Fitting a nanobody to the helical face of a Sen15 protein

How do you cover a greasy patch on a pair of helices while satisfying the polar groups around it? This site mixes valine, isoleucine and leucine, which offer hydrophobic packing, with glutamate, threonine and glutamine, which need either water or a polar partner. Our target is a tRNA-splicing endonuclease subunit Sen15 domain-containing protein from Glomeromycetes, possibly just one domain of it.

Here is the target sequence: MRTMNVISALEQITPFCEKYPQSATHLSQVYLDLTKAKAWKEVKVIEIEPLQRCVIFGNANTETETQIIVPCSSSESWSIERITLLFSSLQSFLNKPSYKSVTLAITFPDSTVVYYKVHEGIVPPTNNCVG

And here is the starting nanobody: EVQLVESGGGLVQAGGSLRLSCVASGITIRNNLTAWYRQPPGNERDWVATIFRSVTKYADSVKGRFTVSRDNAKNTLYLQMNSLEPEDTATYYCWDGKYKIWGQGTLVTVSS

Computed backbone of the complex, before any changes:
């Protein structure tokens, strides 16, 4: 019932894409991947103003814990400083310091999306975000 | 005075190619959610392809054969159709989701 067709899904995220155009492509690709290809339930887009981007809260069909998905480009570099800022911004802005991990959703030019879980204090290899 | 006008339809043999154009006037389609739909004879209008900013998506039946694109300077949406099959025979419509408007359609007939 909560599965949307491609057009309806894109219509739902249009306001977020208009507000944060720099990340709009990645948000759109990941949102469609989660809602259409993986058929996740309870997928919600959340604005994180300090990061000037949106993240996605949701659950995989086989899991009960809410995941925080961060759409990004394969060309983005994630330094220790940037990952530290990501966690501190999420914890502060959401007023929920219990989040200890996020998942980077890395989009590639061929529309492939790769998911990579990052724990607070762990830096992923920079080359994974460069396609 | 807002409209979408499709062109480029016609008769083509199976295996051939066509490029459809949809020119928007009275509105700007840059960055809009826009799409191509088609209506086979006697059937419902089916989604074919969409472009939203730089994101493109395709119906499974056309994936790998059709390419949607947009030229913002010309305010024009395109559909490149390759490896056409008789099942692709339909009237093709352009749609803009921001303004909720349709074009008049252009007929594509693919003969075997």
């Amino acid at each position: 019932m909560r599965t949307m067709n491609v057009i309806s899904a894109l219509e739902q995220i249009t306001p977020f894409c208009e507000k944060y155009p720099q990340s709009a492509t990645h948000l759109s690709q990941v949102y469609l991947d989660l809602t259409k290809a993986k058929a996740w339930k309870e997928v919600k887009v959340i604005e994180i103003e300090p990061l000037q981007r949106c993240v996605i809260f949701g659950n995989a069909n086989t899991e009960t814990e809410t995941q925080i998905i961060v759409p990004c480009s394969s060309s983005e570099s994630w330094s220790i400083e940037r990952i530290t800022l990501l966690f501190s911004s999420l914890q502060s802005f959401l007023n929920k310091p219990s989040y200890k991990s996020v998942t980077l959703a890395i989009t590639f030019p061929d529309s492939t999306v790769v998911y990579y879980k990052v724990h607070e204090g762990i830096v992923p290899p920079t080359n994974n975000c460069v396609g | 005075e807002v409209q979408l006008v499709e062109s480029g339809g016609g008769l083509v043999q199976a295996g051939g190619s066509l490029r459809l154009s949809c020119v928007a006037s009275g509105i700007t389609i840059r960055n809009n959610l826009t799409a191509w739909y088609r209506q086979p004879p006697g059937n419902e209008r089916d989604w074919v392809a969409t472009i939203f900013r730089s994101v493109t998506k395709y119906a499974d039946s056309v994936k790998g054969r059709f390419t949607v694109s947009r030229d913002n300077a010309k305010n024009t949406l395109y559909l490149q159709m390759n490896s056409l099959e008789p099942e692709d025979t339909a009237t093709y419509y352009c749609w803009d989701g921001k303004y909720k408007i349709w074009g008049q359609g252009t007929l594509v007939t693919v003969s075997s």

Every structure and binding effect that follows is a computed prediction, with no experiment behind it. Numbering runs sequentially along each chain and follows no antibody scheme. Conveniently, the target residues we meet are numbered 32 or lower, and the binder's 33 or higher. A script makes each candidate from the best design so far, which we call the template.

We begin with methionine in place of Leu33 and threonine in place of Gly97. The leucine lies against the target's Ile7, Leu10 and Glu11, while the glycine only grazes Glu11. This candidate is a far poorer predicted binder, with no reliable bound arrangement. Lost leucine packing or crowding by threonine could be responsible.

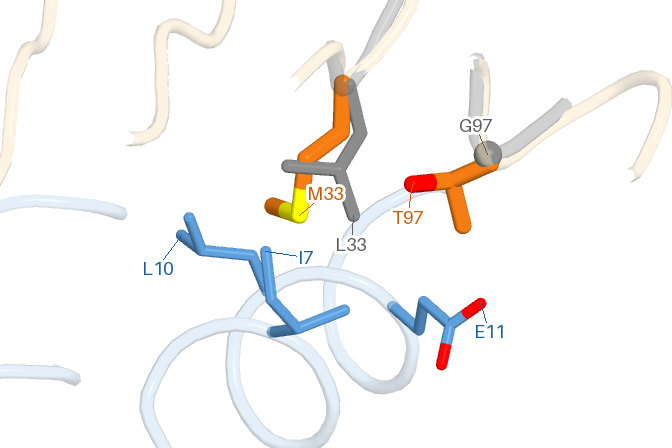
Methionine in place of Leu33 and threonine in place of Gly97 are overlaid on the template's pose, with old side chains gray, new ones orange, and target Ile7, Leu10 and Glu11 blue. These views use one predicted model apiece and draw its polar contacts as dashes; some don't hold up in repeat predictions, and the text doesn't count them.

Next comes serine in place of Thr50, with phenylalanine in place of Trp95. Both original residues touch the target's Ile7. Predicted binding is much poorer, and the nanobody's position is uncertain. Both side chains shrink, so they may leave that isoleucine poorly covered.

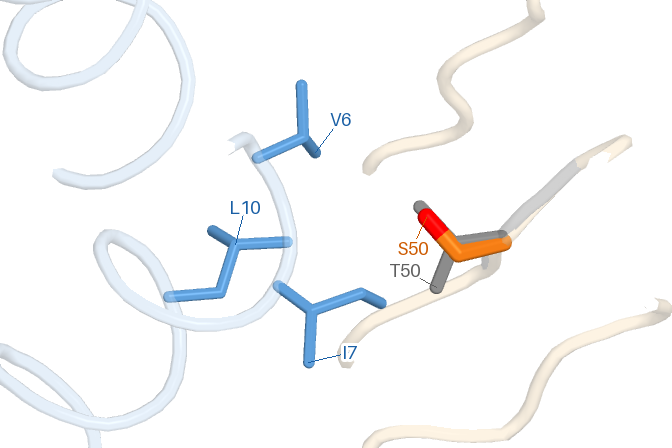
Serine in place of Thr50 is overlaid on the template's pose near target Val6, Ile7 and Leu10.

Now take valine in place of both Ala35 and Phe52. The alanine just brushes the target's Ile7, and the phenylalanine rests on Leu10, Thr14 and Cys17. We get a far poorer predicted binder, without a trustworthy complex. Perhaps one valine crowds its neighbours or the other falls short.

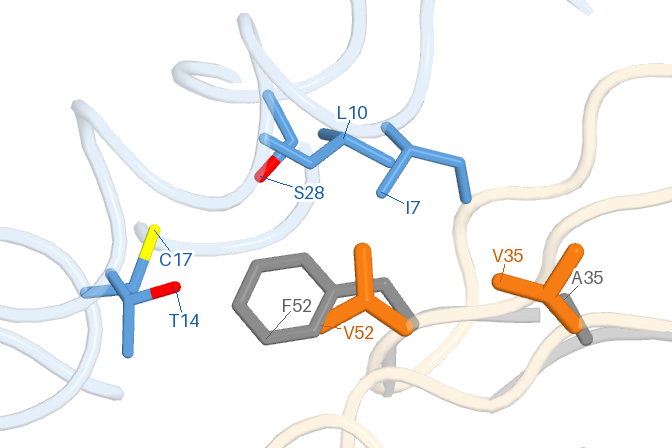
Valines in place of Ala35 and Phe52 are superimposed on the template's pose beside target Ile7, Leu10, Thr14 and Cys17.

What about arginine in place of Leu33 and leucine in place of Phe52? Both original residues help cover the target's Leu10. The candidate is a much poorer predicted binder and cannot be placed reliably. Burying arginine's charge is a plausible cost, though we cannot separate it from losing the ring.

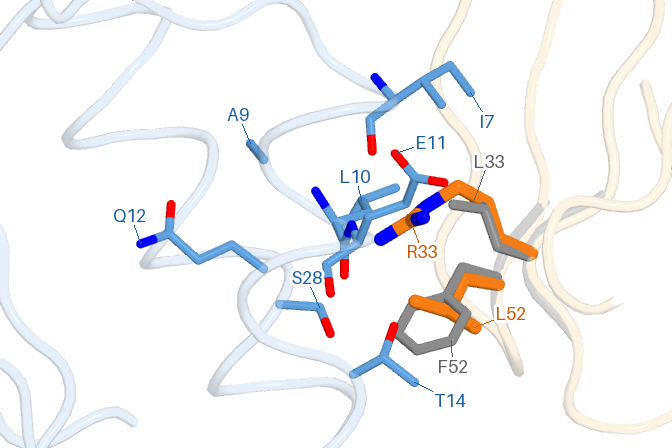
Arginine in place of Leu33 and leucine in place of Phe52 are overlaid near target Ile7, Leu10, Glu11 and Thr14.

The next candidate has serine in place of Phe52 and phenylalanine in place of Lys57. The old ring meets the target's Leu10, Thr14 and Cys17, and the lysine lies along Val6 and Leu32. Predicted binding is far poorer. There is no dependable structure, but a small polar serine would presumably replace little of the ring's packing.

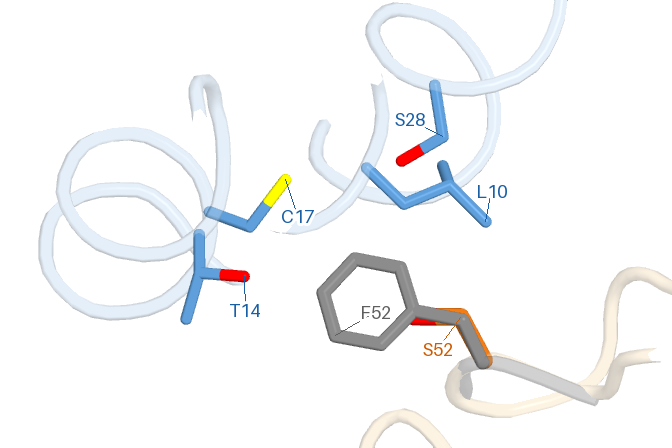
Serine in place of Phe52 is laid onto the template's pose beside target Leu10, Thr14 and Cys17.

Consider histidine in place of Ser54, which hydrogen-bonds to the target's Thr25, and tyrosine in place of Lys57, which touches Val6 and Leu32. This is a comparable predicted binder, so the template stays. Histidine makes no lasting contact, while tyrosine keeps lysine's partners and adds Leu10. The binder's Phe52 also trades Thr14 for Ser28. Added packing may offset the lost hydrogen bond.

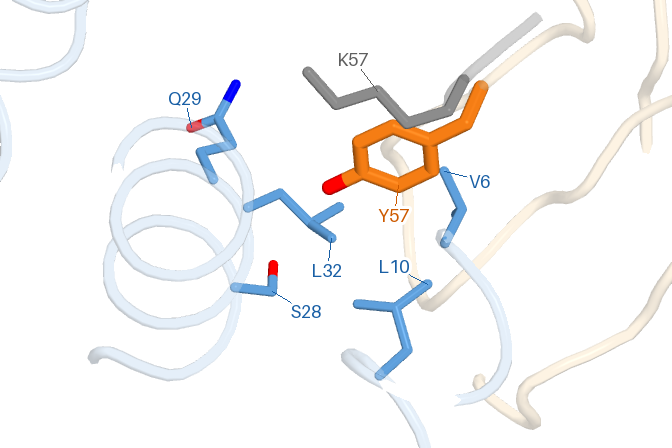
Tyrosine in place of Lys57 is shown with target Val6, Leu10 and Leu32.

Now we have proline in place of Thr50, which touches the target's Ile7, and glycine in place of Ala59, which has no stable contact. The candidate is a better predicted binder, and both substitutions enter the template. Proline reaches Leu10 as well as Ile7. Elsewhere, the binder's Trp95 gains Glu11 and its Leu33 loses Ile7. A nonpolar ring plausibly suits this patch better than a hydroxyl, although glycine may contribute through the backbone.

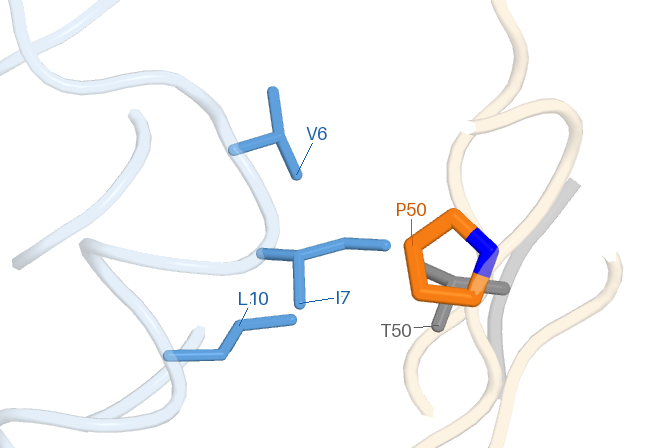
Proline in place of Thr50 appears beside target Val6, Ile7 and Leu10.

On this template comes threonine in place of Pro50, with leucine in place of Lys57. Proline covers the target's Ile7 and Leu10, and lysine its Val6 and Leu32. The result is a far poorer predicted binder, with no convincing placement. Losing proline's packing may matter, but the starting design managed with threonine, so the branched leucine is also suspect.

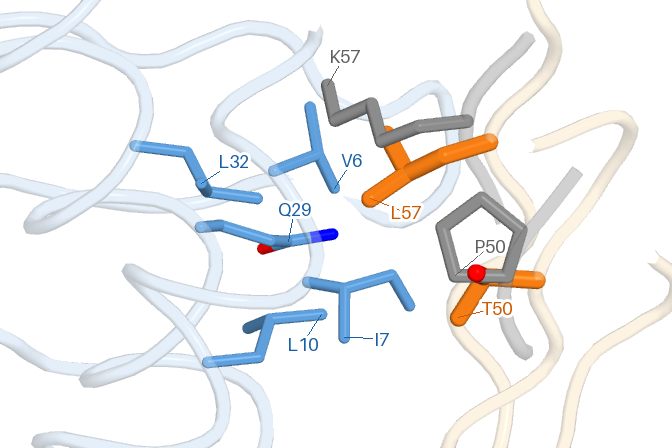
Threonine in place of Pro50 and leucine in place of Lys57 appear with target Val6, Ile7, Leu10 and Leu32.

Take glutamine in place of Leu33 and tyrosine in place of Phe52. In this template, leucine touches the target's Leu10 and Glu11, and phenylalanine its Thr14 and Cys17. Predicted binding is much poorer, and the complex is uncertain. Each substitution adds a polar group that might be buried without a partner.

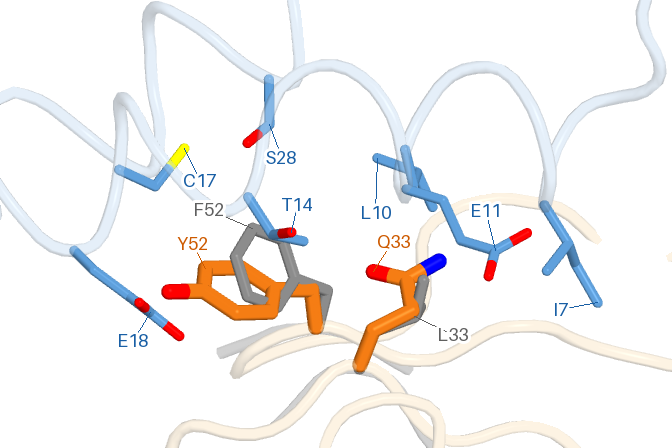
Glutamine in place of Leu33 and tyrosine in place of Phe52 are overlaid near target Leu10, Glu11, Thr14 and Cys17.

Next is histidine in place of Phe52, beside the target's Thr14 and Cys17, and glutamine in place of Arg53, which leans on Ala24. This is a poorer predicted binder. Histidine touches Leu10 and Cys17 and hydrogen-bonds to Ser28, while glutamine keeps Ala24. The contacts alone do not explain the decline.

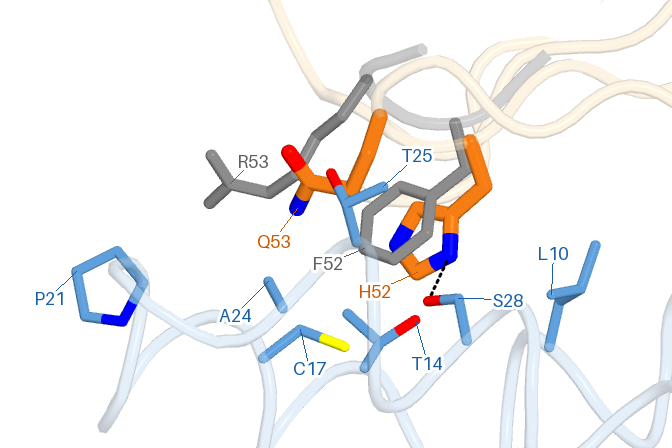
Histidine in place of Phe52 and glutamine in place of Arg53 appear with target Leu10, Cys17, Ala24 and Ser28.

Another candidate puts methionine in place of Phe52, again at Thr14 and Cys17, and threonine in place of Val55, which touches the target's Gln29. It is a far poorer predicted binder. The nanobody shifts, with methionine meeting Leu10 and Ile13 and threonine hydrogen-bonding to Ser28. The binder's Asp46 gains a salt bridge to Arg2, but Lys57 leaves Leu32. The new contacts apparently cannot make up for the displaced fit.

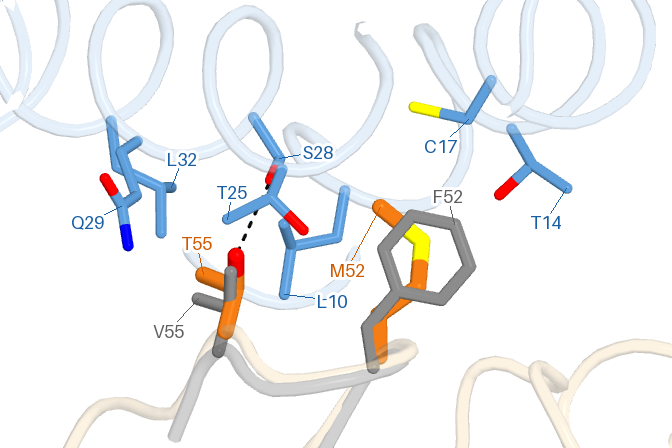
Methionine in place of Phe52 and threonine in place of Val55 are shown with target Leu10, Cys17, Ser28 and Gln29.

Suppose we have threonine in place of Pro50 and alanine in place of Phe52. Between them, the old rings cover the target's Ile7, Leu10, Thr14 and Cys17. A much poorer predicted binder results, lacking a reliable position. Probably too much packing disappears along that helix.

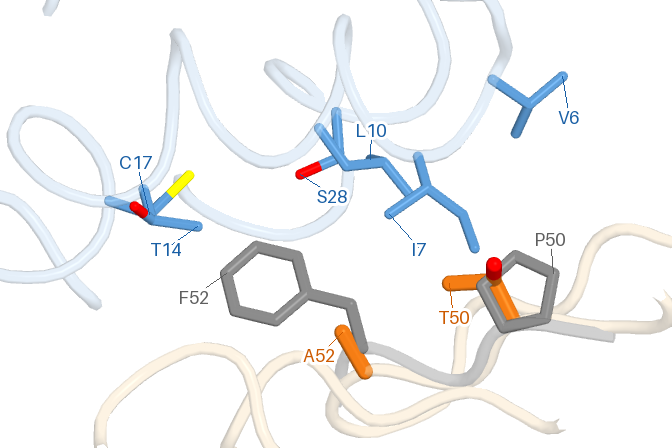
Threonine in place of Pro50 and alanine in place of Phe52 are overlaid beside target Ile7, Leu10, Thr14 and Cys17.

Methionine in place of Phe52 returns, now with isoleucine in place of Arg53. The ring contacts the target's Thr14 and Cys17, and arginine its Ala24. Predicted binding is far poorer, with no credible complex to inspect. Methionine may fit badly here, though neither candidate tests it alone.

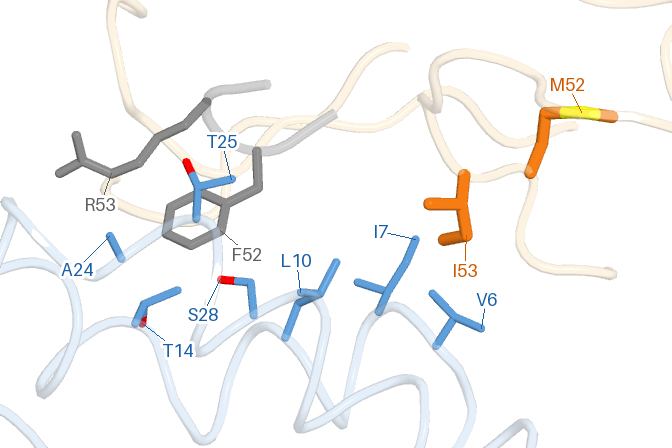
Methionine in place of Phe52 and isoleucine in place of Arg53 are superimposed near target Leu10, Thr14 and Ala24.

Now consider isoleucine in place of both Phe52 and Thr56. Phenylalanine sits against the target's Thr14 and Cys17, while threonine has no persistent contact. This candidate is a better predicted binder and becomes the template. Ile52 keeps Cys17 and makes a backbone hydrogen bond to Thr25. Ile56 nestles among Leu10, Thr25, Ser28, Gln29 and Leu32. The binder's Arg53 now touches Pro21 and hydrogen-bonds to its backbone, and Ser54 gains a backbone hydrogen bond to Thr25. The loop seems to settle with a hydrophobic anchor between the helices, though the credit belongs to the pair.

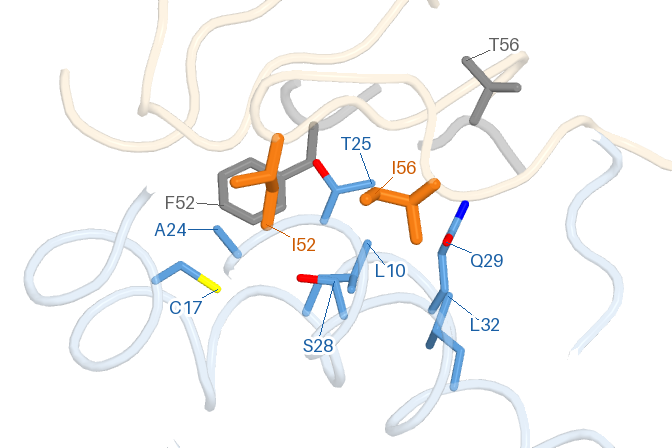
Isoleucines in place of Phe52 and Thr56 appear among target Leu10, Cys17, Thr25, Ser28, Gln29 and Leu32.

Next comes serine in place of Lys57 and histidine in place of Lys100. The first lysine lies across the target's Val6 and Leu32, and the second forms a salt bridge with Glu11. We get a far poorer predicted binder whose placement is uncertain. Serine's short reach and histidine's usual lack of charge are both plausible causes.

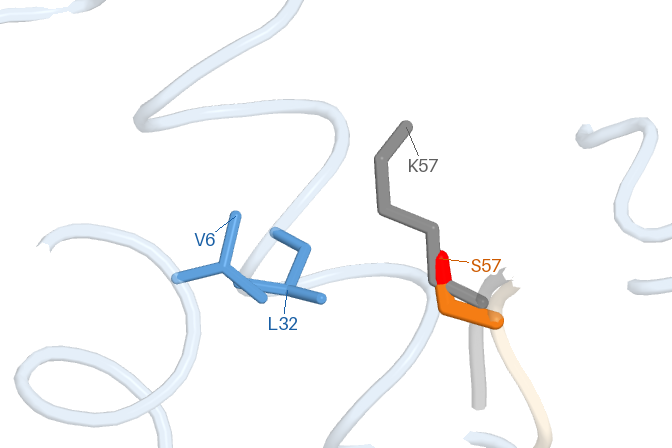
Serine in place of Lys57 is overlaid on the template's pose beside target Val6 and Leu32.

What of aspartate in place of Ile52 and threonine in place of Lys57? Isoleucine contacts the target's Cys17 and Thr25, and lysine its Val6 and Leu32. Predicted binding is much poorer, and no dependable arrangement emerges. Aspartate may be costly to remove from water, and threonine may be too short.

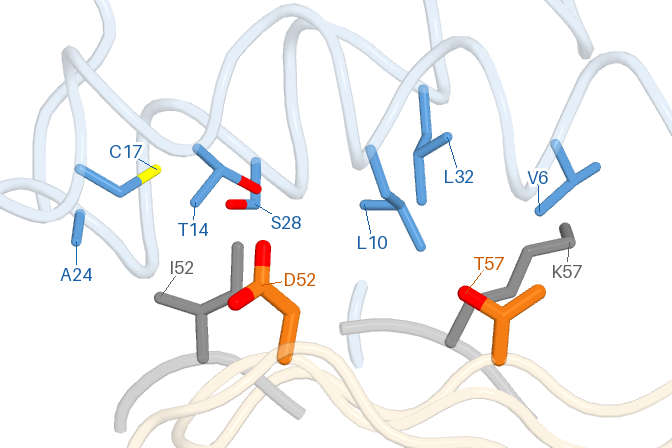
Aspartate in place of Ile52 and threonine in place of Lys57 are overlaid near target Val6, Cys17 and Leu32.

Then we have threonine in place of Pro50, which covers the target's Ile7 and Leu10, and histidine in place of Ile52, which meets Cys17 and Thr25. This is a far poorer predicted binder, without a reliable complex. Both substitutions add polarity where nonpolar packing seems preferred.

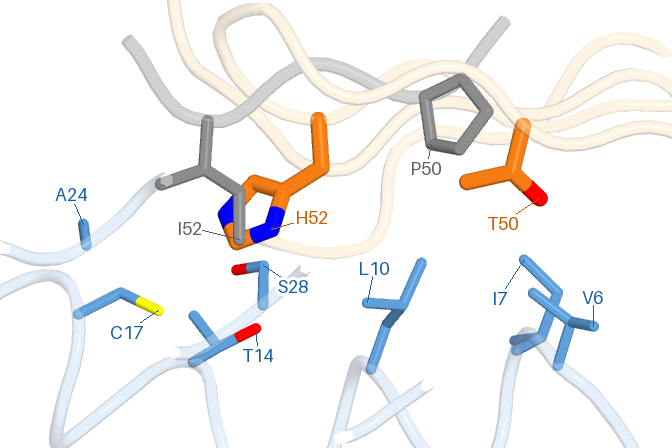
Threonine in place of Pro50 and histidine in place of Ile52 are superimposed beside target Ile7, Leu10 and Cys17.

The best design overall therefore carries proline in place of Thr50, isoleucine in place of both Phe52 and Thr56, and glycine in place of Ala59. It is a far better predicted binder than the start, and its interface is confidently modelled.

Here is its sequence: EVQLVESGGGLVQAGGSLRLSCVASGITIRNNLTAWYRQPPGNERDWVAPIIRSVIKYGDSVKGRFTVSRDNAKNTLYLQMNSLEPEDTATYYCWDGKYKIWGQGTLVTVSS

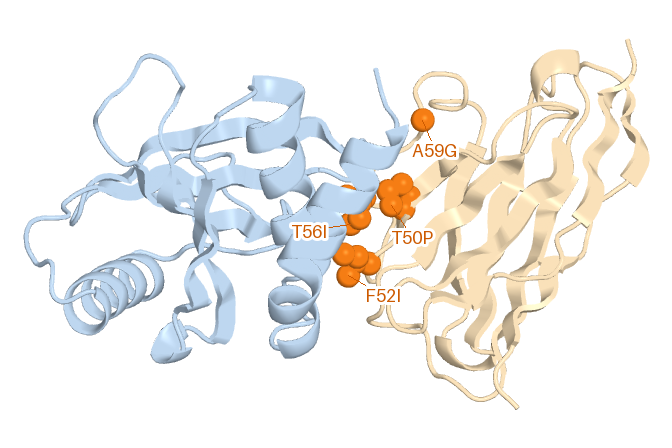
The whole final complex shows the target in pale blue and the binder in pale orange, with side chains that differ from the start as orange spheres.

So what does this target want? The predictions favor nonpolar cover over its Val6, Ile7, Leu10 and Leu32, supplied by the binder's Leu33, Trp47, Pro50, Ile56 and Trp95. Position 57 seems to need reach toward Val6 and Leu32, which lysine provides and tyrosine may too. At position 52 they favor a hydrophobic side chain against Cys17, either phenylalanine or, together with Ile56, isoleucine. Greasiness alone appears insufficient, since candidates with valine, leucine or methionine there all fare badly.

Around that core, the predictions favor polar partners: the binder's Lys100 for the target's Glu11, Asp46 for Thr3, Arg53 for the backbone of Pro21, and the CDR2 backbone for Thr25 and Gln29. They argue against charged or polar side chains at positions 33 and 52, and against shrinking the residues that cover the helices. Because every candidate changes two positions, each of these preferences remains an inference from pairs.